# Side-chain swaps in an antibody Fv against YjbR

The target was the YjbR protein from Micrococcales, as represented by this sequence: MTGEQRWRDVEDLLASLEGVRLHQDPRGRRWCVRGRLVARQIDEATLLVRATPERREALLSRWPTTFSVRPELEAHAKVLADVVEGDLDAVRSSLREAWELQRGDA

The starting Fv, numbered sequentially along each chain, was: VH: EVQLVESGAEVKKPGSSVKVSCKASGYISRFASNHWVRQAPGQGLEWMGGISPYFGLTYYAQKFQGRVTITADESTSTAYMELSSLRSEDTAVYYCARGRRRRLKPKFVWGQGTTVTVSS VL: QSALTQPASVSGSLGQSVTISCTGTSSDVGDIKYLSWYQQHPGKAPNLMIYETNRQSGVSNRFSGSKSGNTASLTISGLQAEDEADYYCSSYLVLLLIVFGGGTKLTVL

Predicted starting complex, target first:
Amino acid sequence: MTGEQRWRDVEDLLASLEGVRLHQDPRGRRWCVRGRLVARQIDEATLLVRATPERREALLSRWPTTFSVRPELEAHAKVLADVVEGDLDAVRSSLREAWELQRGDA
Amino acid sequence: EVQLVESGAEVKKPGSSVKVSCKASGYISRFASNHWVRQAPGQGLEWMGGISPYFGLTYYAQKFQGRVTITADESTSTAYMELSSLRSEDTAVYYCARGRRRRLKPKFVWGQGTTVTVSS
Amino acid sequence: QSALTQPASVSGSLGQSVTISCTGTSSDVGDIKYLSWYQQHPGKAPNLMIYETNRQSGVSNRFSGSKSGNTASLTISGLQAEDEADYYCSSYLVLLLIVFGGGTKLTVL
């Protein structure tokens, strides 16, 4: 799949998740459910995705070229996902998990 | 290698508009964004705005909101910046920069700059 | 919106090292900043030298970048005459939003 097709696939997935709304503003594109962040586009290839610290460690261990974390994210429940060149099934699974996390009971 | 060629220098009267073009030679990713940055004589770099056509995003710096319009024509690999209601403070070199950030690493190319002089 | 603060000028002697600082303000929790350094000689377009801590292809290893919190530093070792230029830090806050520091004039003595 091309990077263009991969972005469309991810966008279609996010749009299919119940209650997810897309917000576009100077900070870029953000997908939220019940006002809580599911994912945010941070550049032309990368999504910032909600993930528990435990799940983030699993993602980084299993798919070390698809997922990453920067120092400023380490204290937050977030992980970076490569949409364009990463494992697309892993990215999609992480998005569904982020949605489950954010739509559920806090 | 990719090169950006901007349109030629312009001399404008206050109150008029200017439209600068920026044509890319060679391949640029469909994910590429285009940015416009200006520099008044003896001053620093000032970002004016950008466009990401693939993602359907266009943003302008607050200072220029309402006076600047940034567009892109992907069929000709050309981006445009139009600044209206010109005043003497708009005298500057206007740069385009095109490229993208992938895996948090930028690949940007800059045009040669277009001098716009606003005088009566 | 965040501002980037640089010293207006720095100087160093041939063969010495200089460091140029760039300090931003905190952004919202969860926002990502990507600090970078541009070199600009008179009459020329800016040239990207360092992205975060990574040198761009073709950039001399005399140029190095570091980052700690909201502060980035550009260090130029073994100063040469051609290093005399203006240096800008920049932050890529979101997909399209770019912020430039005020610039630092480097004088090589």

All structures and outcomes reported here are a structural model's predictions, plausible but untested by experiment.

## Light Y92R

Swapping light Y92 in CDR-L3 for arginine left the rank about level with the starting design. The tyrosine had only grazed target E44, whereas the arginine formed a salt bridge with it. However, heavy R100 and R101 lost their own contacts with E44, so the new bridge may simply have traded one way of holding the glutamate for another. The start remained the running best.

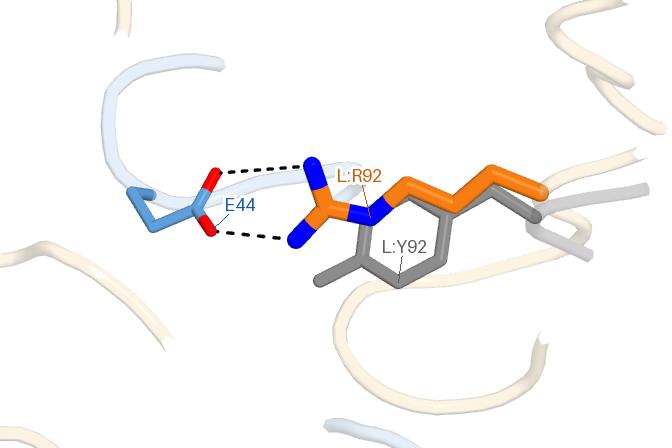
Light Y92R beside target E44, with the old side chain in gray, the new one in orange and the target in blue. Throughout, dashed lines are the polar contacts of just the one model drawn; some don't hold up in repeat predictions, and the text doesn't count them.

## Light G30N

The CDR-L1 variant light G30N also ranked about the same and was not kept. The asparagine preserved the glycine's backbone hydrogen bond to target R40 and added a hydrogen bond to target K78. Meanwhile, light K67 in the framework lost its salt bridge to target E72, perhaps offsetting the gain.

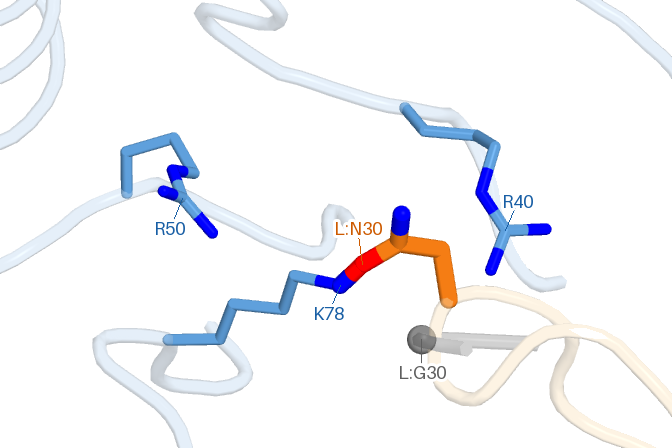
Light G30N with target R40, R50 and K78.

## Light L95P

Light L95P, in CDR-L3, was a worse predicted binder than the start. The leucine had rested against target D43 and E44, but the proline variant could not be placed reliably on the target. Proline has less reach, restricts the backbone and lacks an amide hydrogen, any of which might have unsettled the loop.

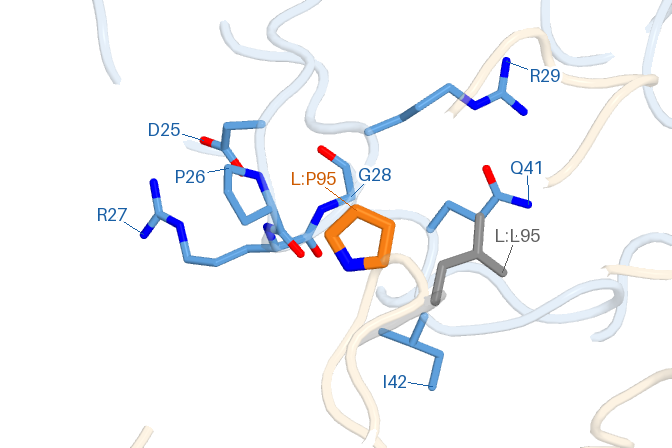
Light L95P laid onto the earlier design's pose, near target D25 to R29, Q41 and I42.

## Heavy S33R

With heavy S33R in CDR-H1, the design ranked worse. The serine had made only marginal contact with target E44. Although arginine could in principle pair with that glutamate, the variant's placement was too uncertain to show any such pairing. Lack of room for the long side chain was one possible cause.

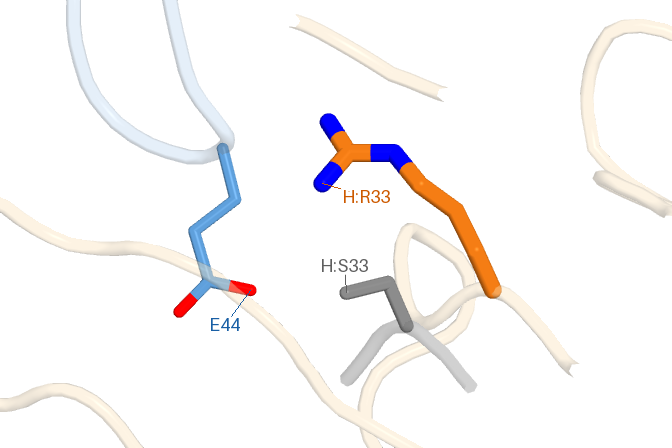
Heavy S33R beside target E44.

## Heavy R103I

The CDR-H3 swap heavy R103I gave a worse predicted binder. In the start, the arginine formed salt bridges with target D82 and E85 and also lay against E85. No dependable pose emerged for the variant, but a nonpolar isoleucine could not have replaced those charge pairs.

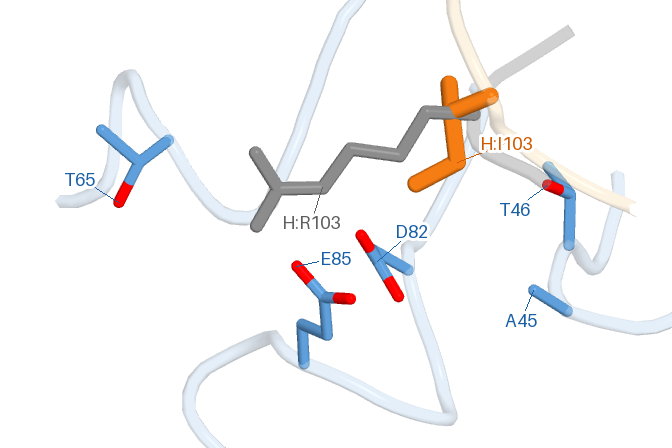
Heavy R103I with target A45, T46, T65, D82 and E85.

## Heavy R103G

Heavy R103G likewise ranked worse, leaving the start as the running best. Its binding geometry was again unresolved. Since both a bulky hydrophobic residue and the smallest residue fell short, the likeliest shared cause was the loss of the arginine's bridges to target D82 and E85 in this background.

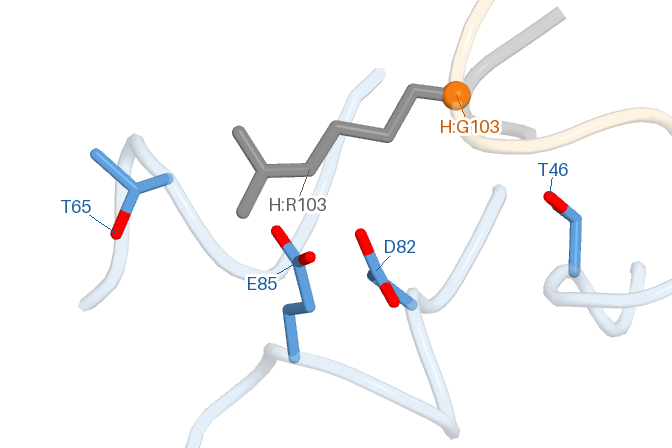
Heavy R103G laid onto the earlier design's pose, with target T46, T65, D82 and E85.

## Light V94G

Light V94G, in CDR-L3, ranked better and became the running best. The valine had leaned on target R27, while the glycine only brushed target R27 and I42. Its neighbours took over: light L93 now packed against R27, and light L95 formed a backbone-to-backbone hydrogen bond with it.

Removing a branched side chain probably freed the loop to settle against the target. The gain came despite light E52 moving near the similarly charged target E72.

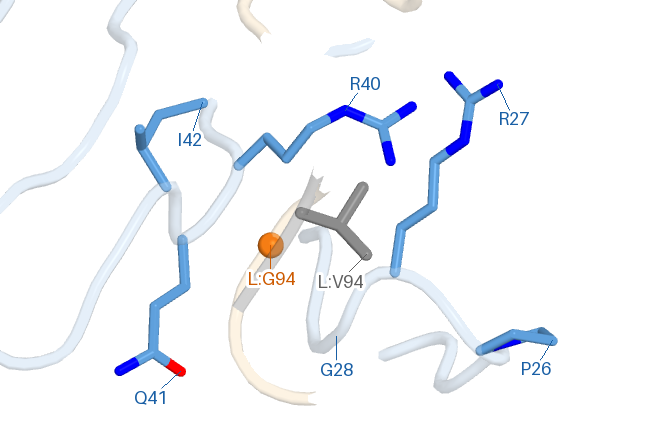
Light V94G with target P26, R27, G28, R40, Q41 and I42.

## Heavy R103D

Made on top of light V94G, the charge reversal heavy R103D scarcely changed the rank and was not retained. In this running best, the arginine merely skimmed target T65 and D82, and the aspartate found no lasting partner. Light L93 also lost its packing on target R27.

The contrast with isoleucine and glycine probably reflected the background. Those swaps removed an arginine engaged in salt bridges, whereas this one removed an arginine that had already let go of them.

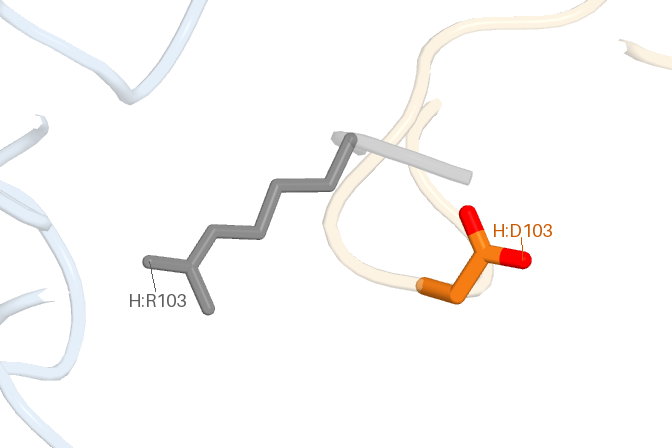
Heavy R103D, with the old binder laid onto the new pose and no target residue near enough to draw.

## Heavy Y54F

Heavy Y54F, in CDR-H2, was a far better predicted binder and was carried forward. The tyrosine had packed against target E4 and hydrogen-bonded to its backbone. The phenylalanine kept the packing, extended it to target W7 and R8, and used its own backbone to hydrogen-bond with R8.

These target residues lie along one face of a helix. Without a hydroxyl needing a polar partner, the ring was presumably free to lie more fully against the tryptophan and the hydrocarbon stems of its charged neighbours.

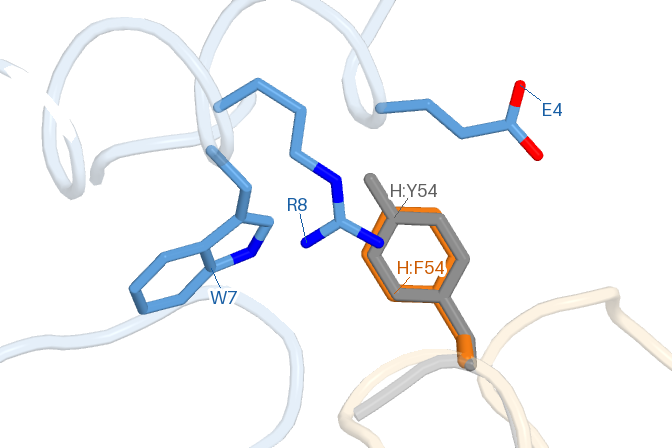
Heavy Y54F with target E4, W7 and R8.

## Heavy F31L

The variant carrying heavy F31L in CDR-H1 ranked better and took over as the running best. Like the phenylalanine, the leucine packed against target G3, E4 and W7, but it no longer reached target E44. Heavy S33 gained a hydrogen bond to E44 and light Y34 gained packing on target I42, while heavy R30 lost its salt bridge to target E4. The smaller side chain may have covered the helix adequately while leaving E44 open to a polar partner.

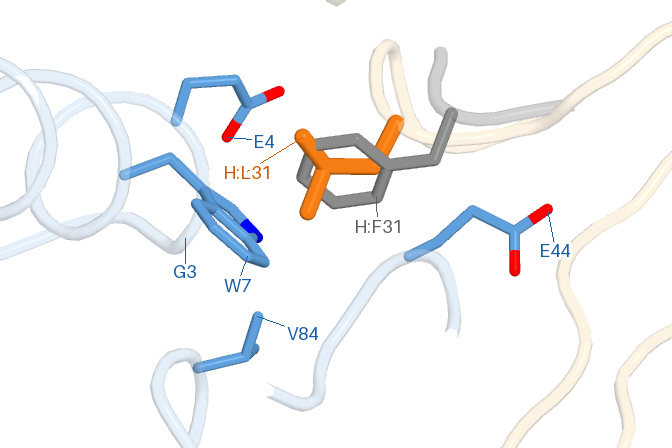
Heavy F31L with target G3, E4, W7, E44 and V84.

## Light I32V

Light I32V, in CDR-L1, was a comparable predicted binder, and the isoleucine stayed. Shorter by one carbon, the valine retained contact with target I42, R70 and L73 but not E72. Elsewhere, heavy L57 met target Q24 and the light G30 backbone bonded to target K78. Either branched hydrophobic residue seemed sufficient for this patch.

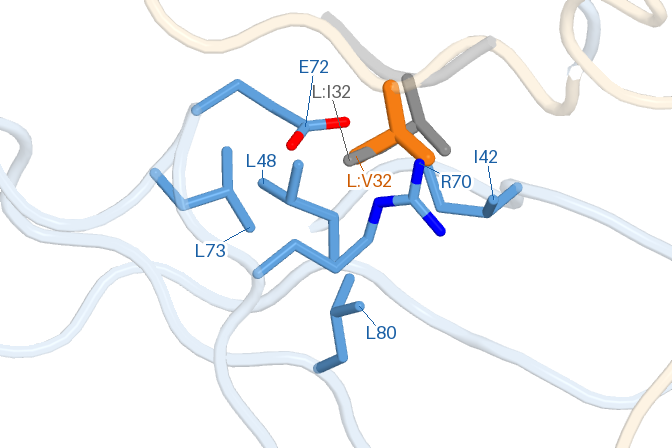
Light I32V among target I42, L48, R70, E72, L73 and L80.

## Heavy R30Y

Heavy R30Y, in CDR-H1, ranked worse than the running best. Where the arginine had simply lain against target E4, the tyrosine packed on target G3 and E4 and hydrogen-bonded to their backbone. Heavy L31, however, lost its hold on target G3, E4 and W7 and shifted to E44. The new ring apparently won its contacts at the expense of a more useful neighbour, and even a new salt bridge from heavy R101 to target E44 did not compensate.

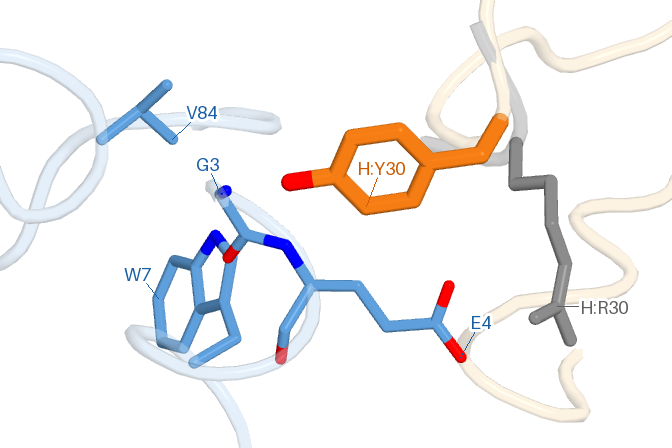
Heavy R30Y with target G3, E4, W7 and V84.

## Light L95R

The swap light L95R produced a far worse predicted binder. The leucine had fitted against target Q41, D43 and E44, whereas the arginine left all of them and touched only target G28. Despite the nearby acids, it formed no salt bridge. The site thus appeared to reward a compact nonpolar shape more than an opposite charge.

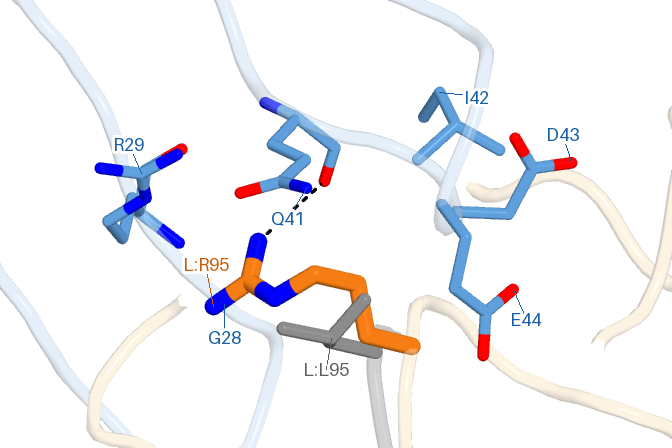
Light L95R with target G28, R29 and Q41 to E44.

## Light L95Y

Tyrosine at the same position, light L95Y, ranked worse and was set aside. It preserved the leucine's packing on target Q41, D43 and E44 and added a main-chain hydrogen bond with target R27, while further contacts appeared on the heavy chain. The contacts therefore did not explain the decline, although the retained packing may have made it milder than with arginine.

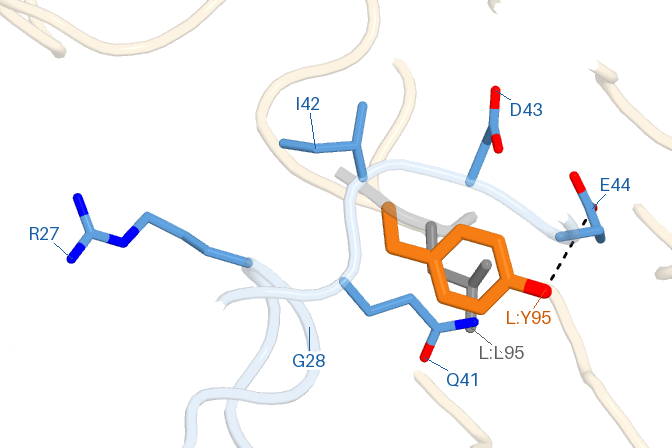
Light L95Y with target R27, G28 and Q41 to E44.

## Light I32D

Light I32D was a worse predicted binder than the running best. The aspartate formed a salt bridge with target R40 and still touched target I42, but gave up the isoleucine's contacts with target R70, E72 and L73. Light Y34 also came away from I42. Given that valine was tolerated, nonpolar coverage probably mattered more here than an added charge pair.

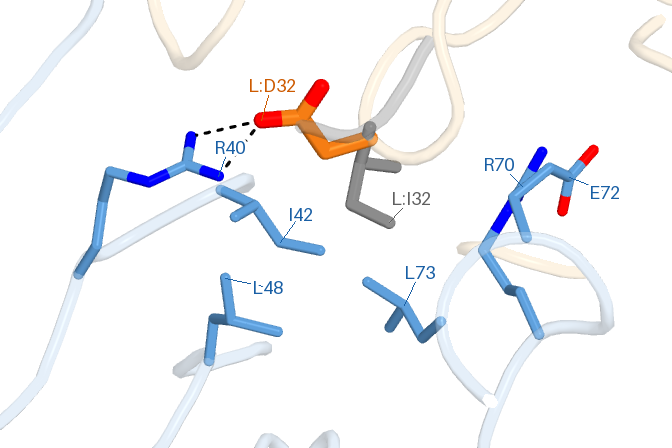
Light I32D among target R40, I42, L48, R70, E72 and L73.

## Light G30Y

With light G30Y, the rank was essentially unchanged and the running best stood. The glycine had no persistent target contact in this background, and the tyrosine came to rest on target R27. Light D31 gained packing on target K78 and light L95 a backbone hydrogen bond with R27, while light Y34 lost packing on target D43. As with asparagine, the position accepted a larger residue without evident benefit.

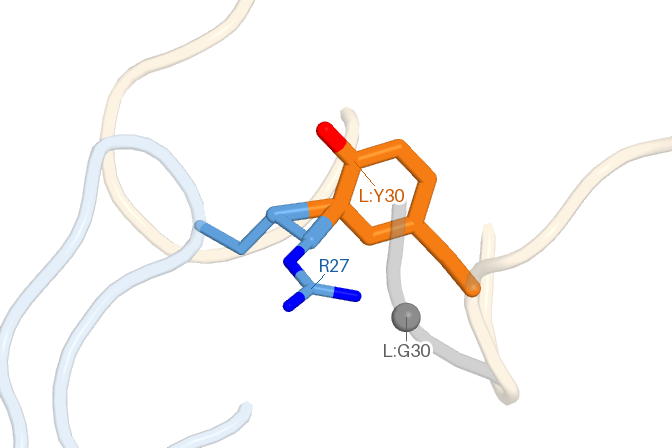
Light G30Y beside target R27.

## Light V94G/heavy Y54F/heavy F31L

The best design overall combined light V94G/heavy Y54F/heavy F31L. It ranked far better than the start, and its interface was predicted with confidence.

Its sequence was: VH: EVQLVESGAEVKKPGSSVKVSCKASGYISRLASNHWVRQAPGQGLEWMGGISPFFGLTYYAQKFQGRVTITADESTSTAYMELSSLRSEDTAVYYCARGRRRRLKPKFVWGQGTTVTVSS VL: QSALTQPASVSGSLGQSVTISCTGTSSDVGDIKYLSWYQQHPGKAPNLMIYETNRQSGVSNRFSGSKSGNTASLTISGLQAEDEADYYCSSYLGLLLIVFGGGTKLTVL

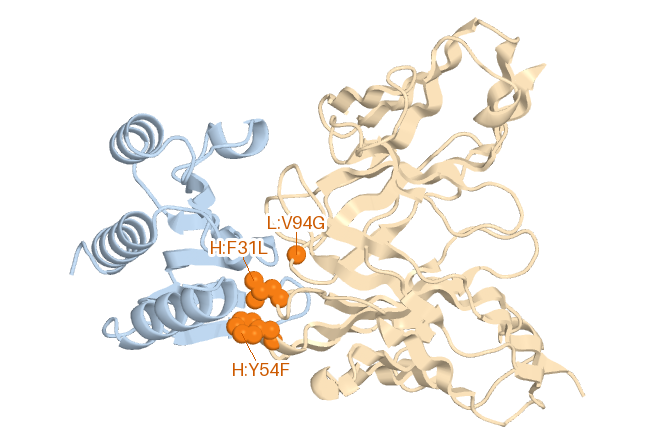
The whole final complex, with the target in pale blue, the binder in pale orange and side chains that differ from the start as orange spheres.

## What the predictions favored

On the target surface formed by G3, E4, W7 and R8, the predictions favored nonpolar side chains of the right size: leucine at heavy 31 and phenylalanine at heavy 54, with heavy F55 also against W7. On the light chain, they favored leucine at 95 against target Q41, D43 and E44, glycine beside it at 94, and isoleucine or valine at 32 against target I42, R70 and L73.

Polar contacts surrounded this packing in the final model. Heavy S33, the heavy R101 backbone and light Y92 hydrogen-bonded to target E44, and light Y34 to target D43. Salt bridges joined heavy R102 to target E85, light D31 to target K78 and light E52 to target R70, though no swap tested them directly. Light 30 was permissive, and heavy R103, which ended up hydrogen-bonded to target S68, seemed to matter when it bridged the target's acids.

The predictions disfavored proline, tyrosine and especially arginine at light 95, aspartate at light 32, arginine at heavy 33 and tyrosine at heavy 30. Overall, they favored preserving well-fitted nonpolar packing over adding a hydrogen bond or salt bridge that displaced it.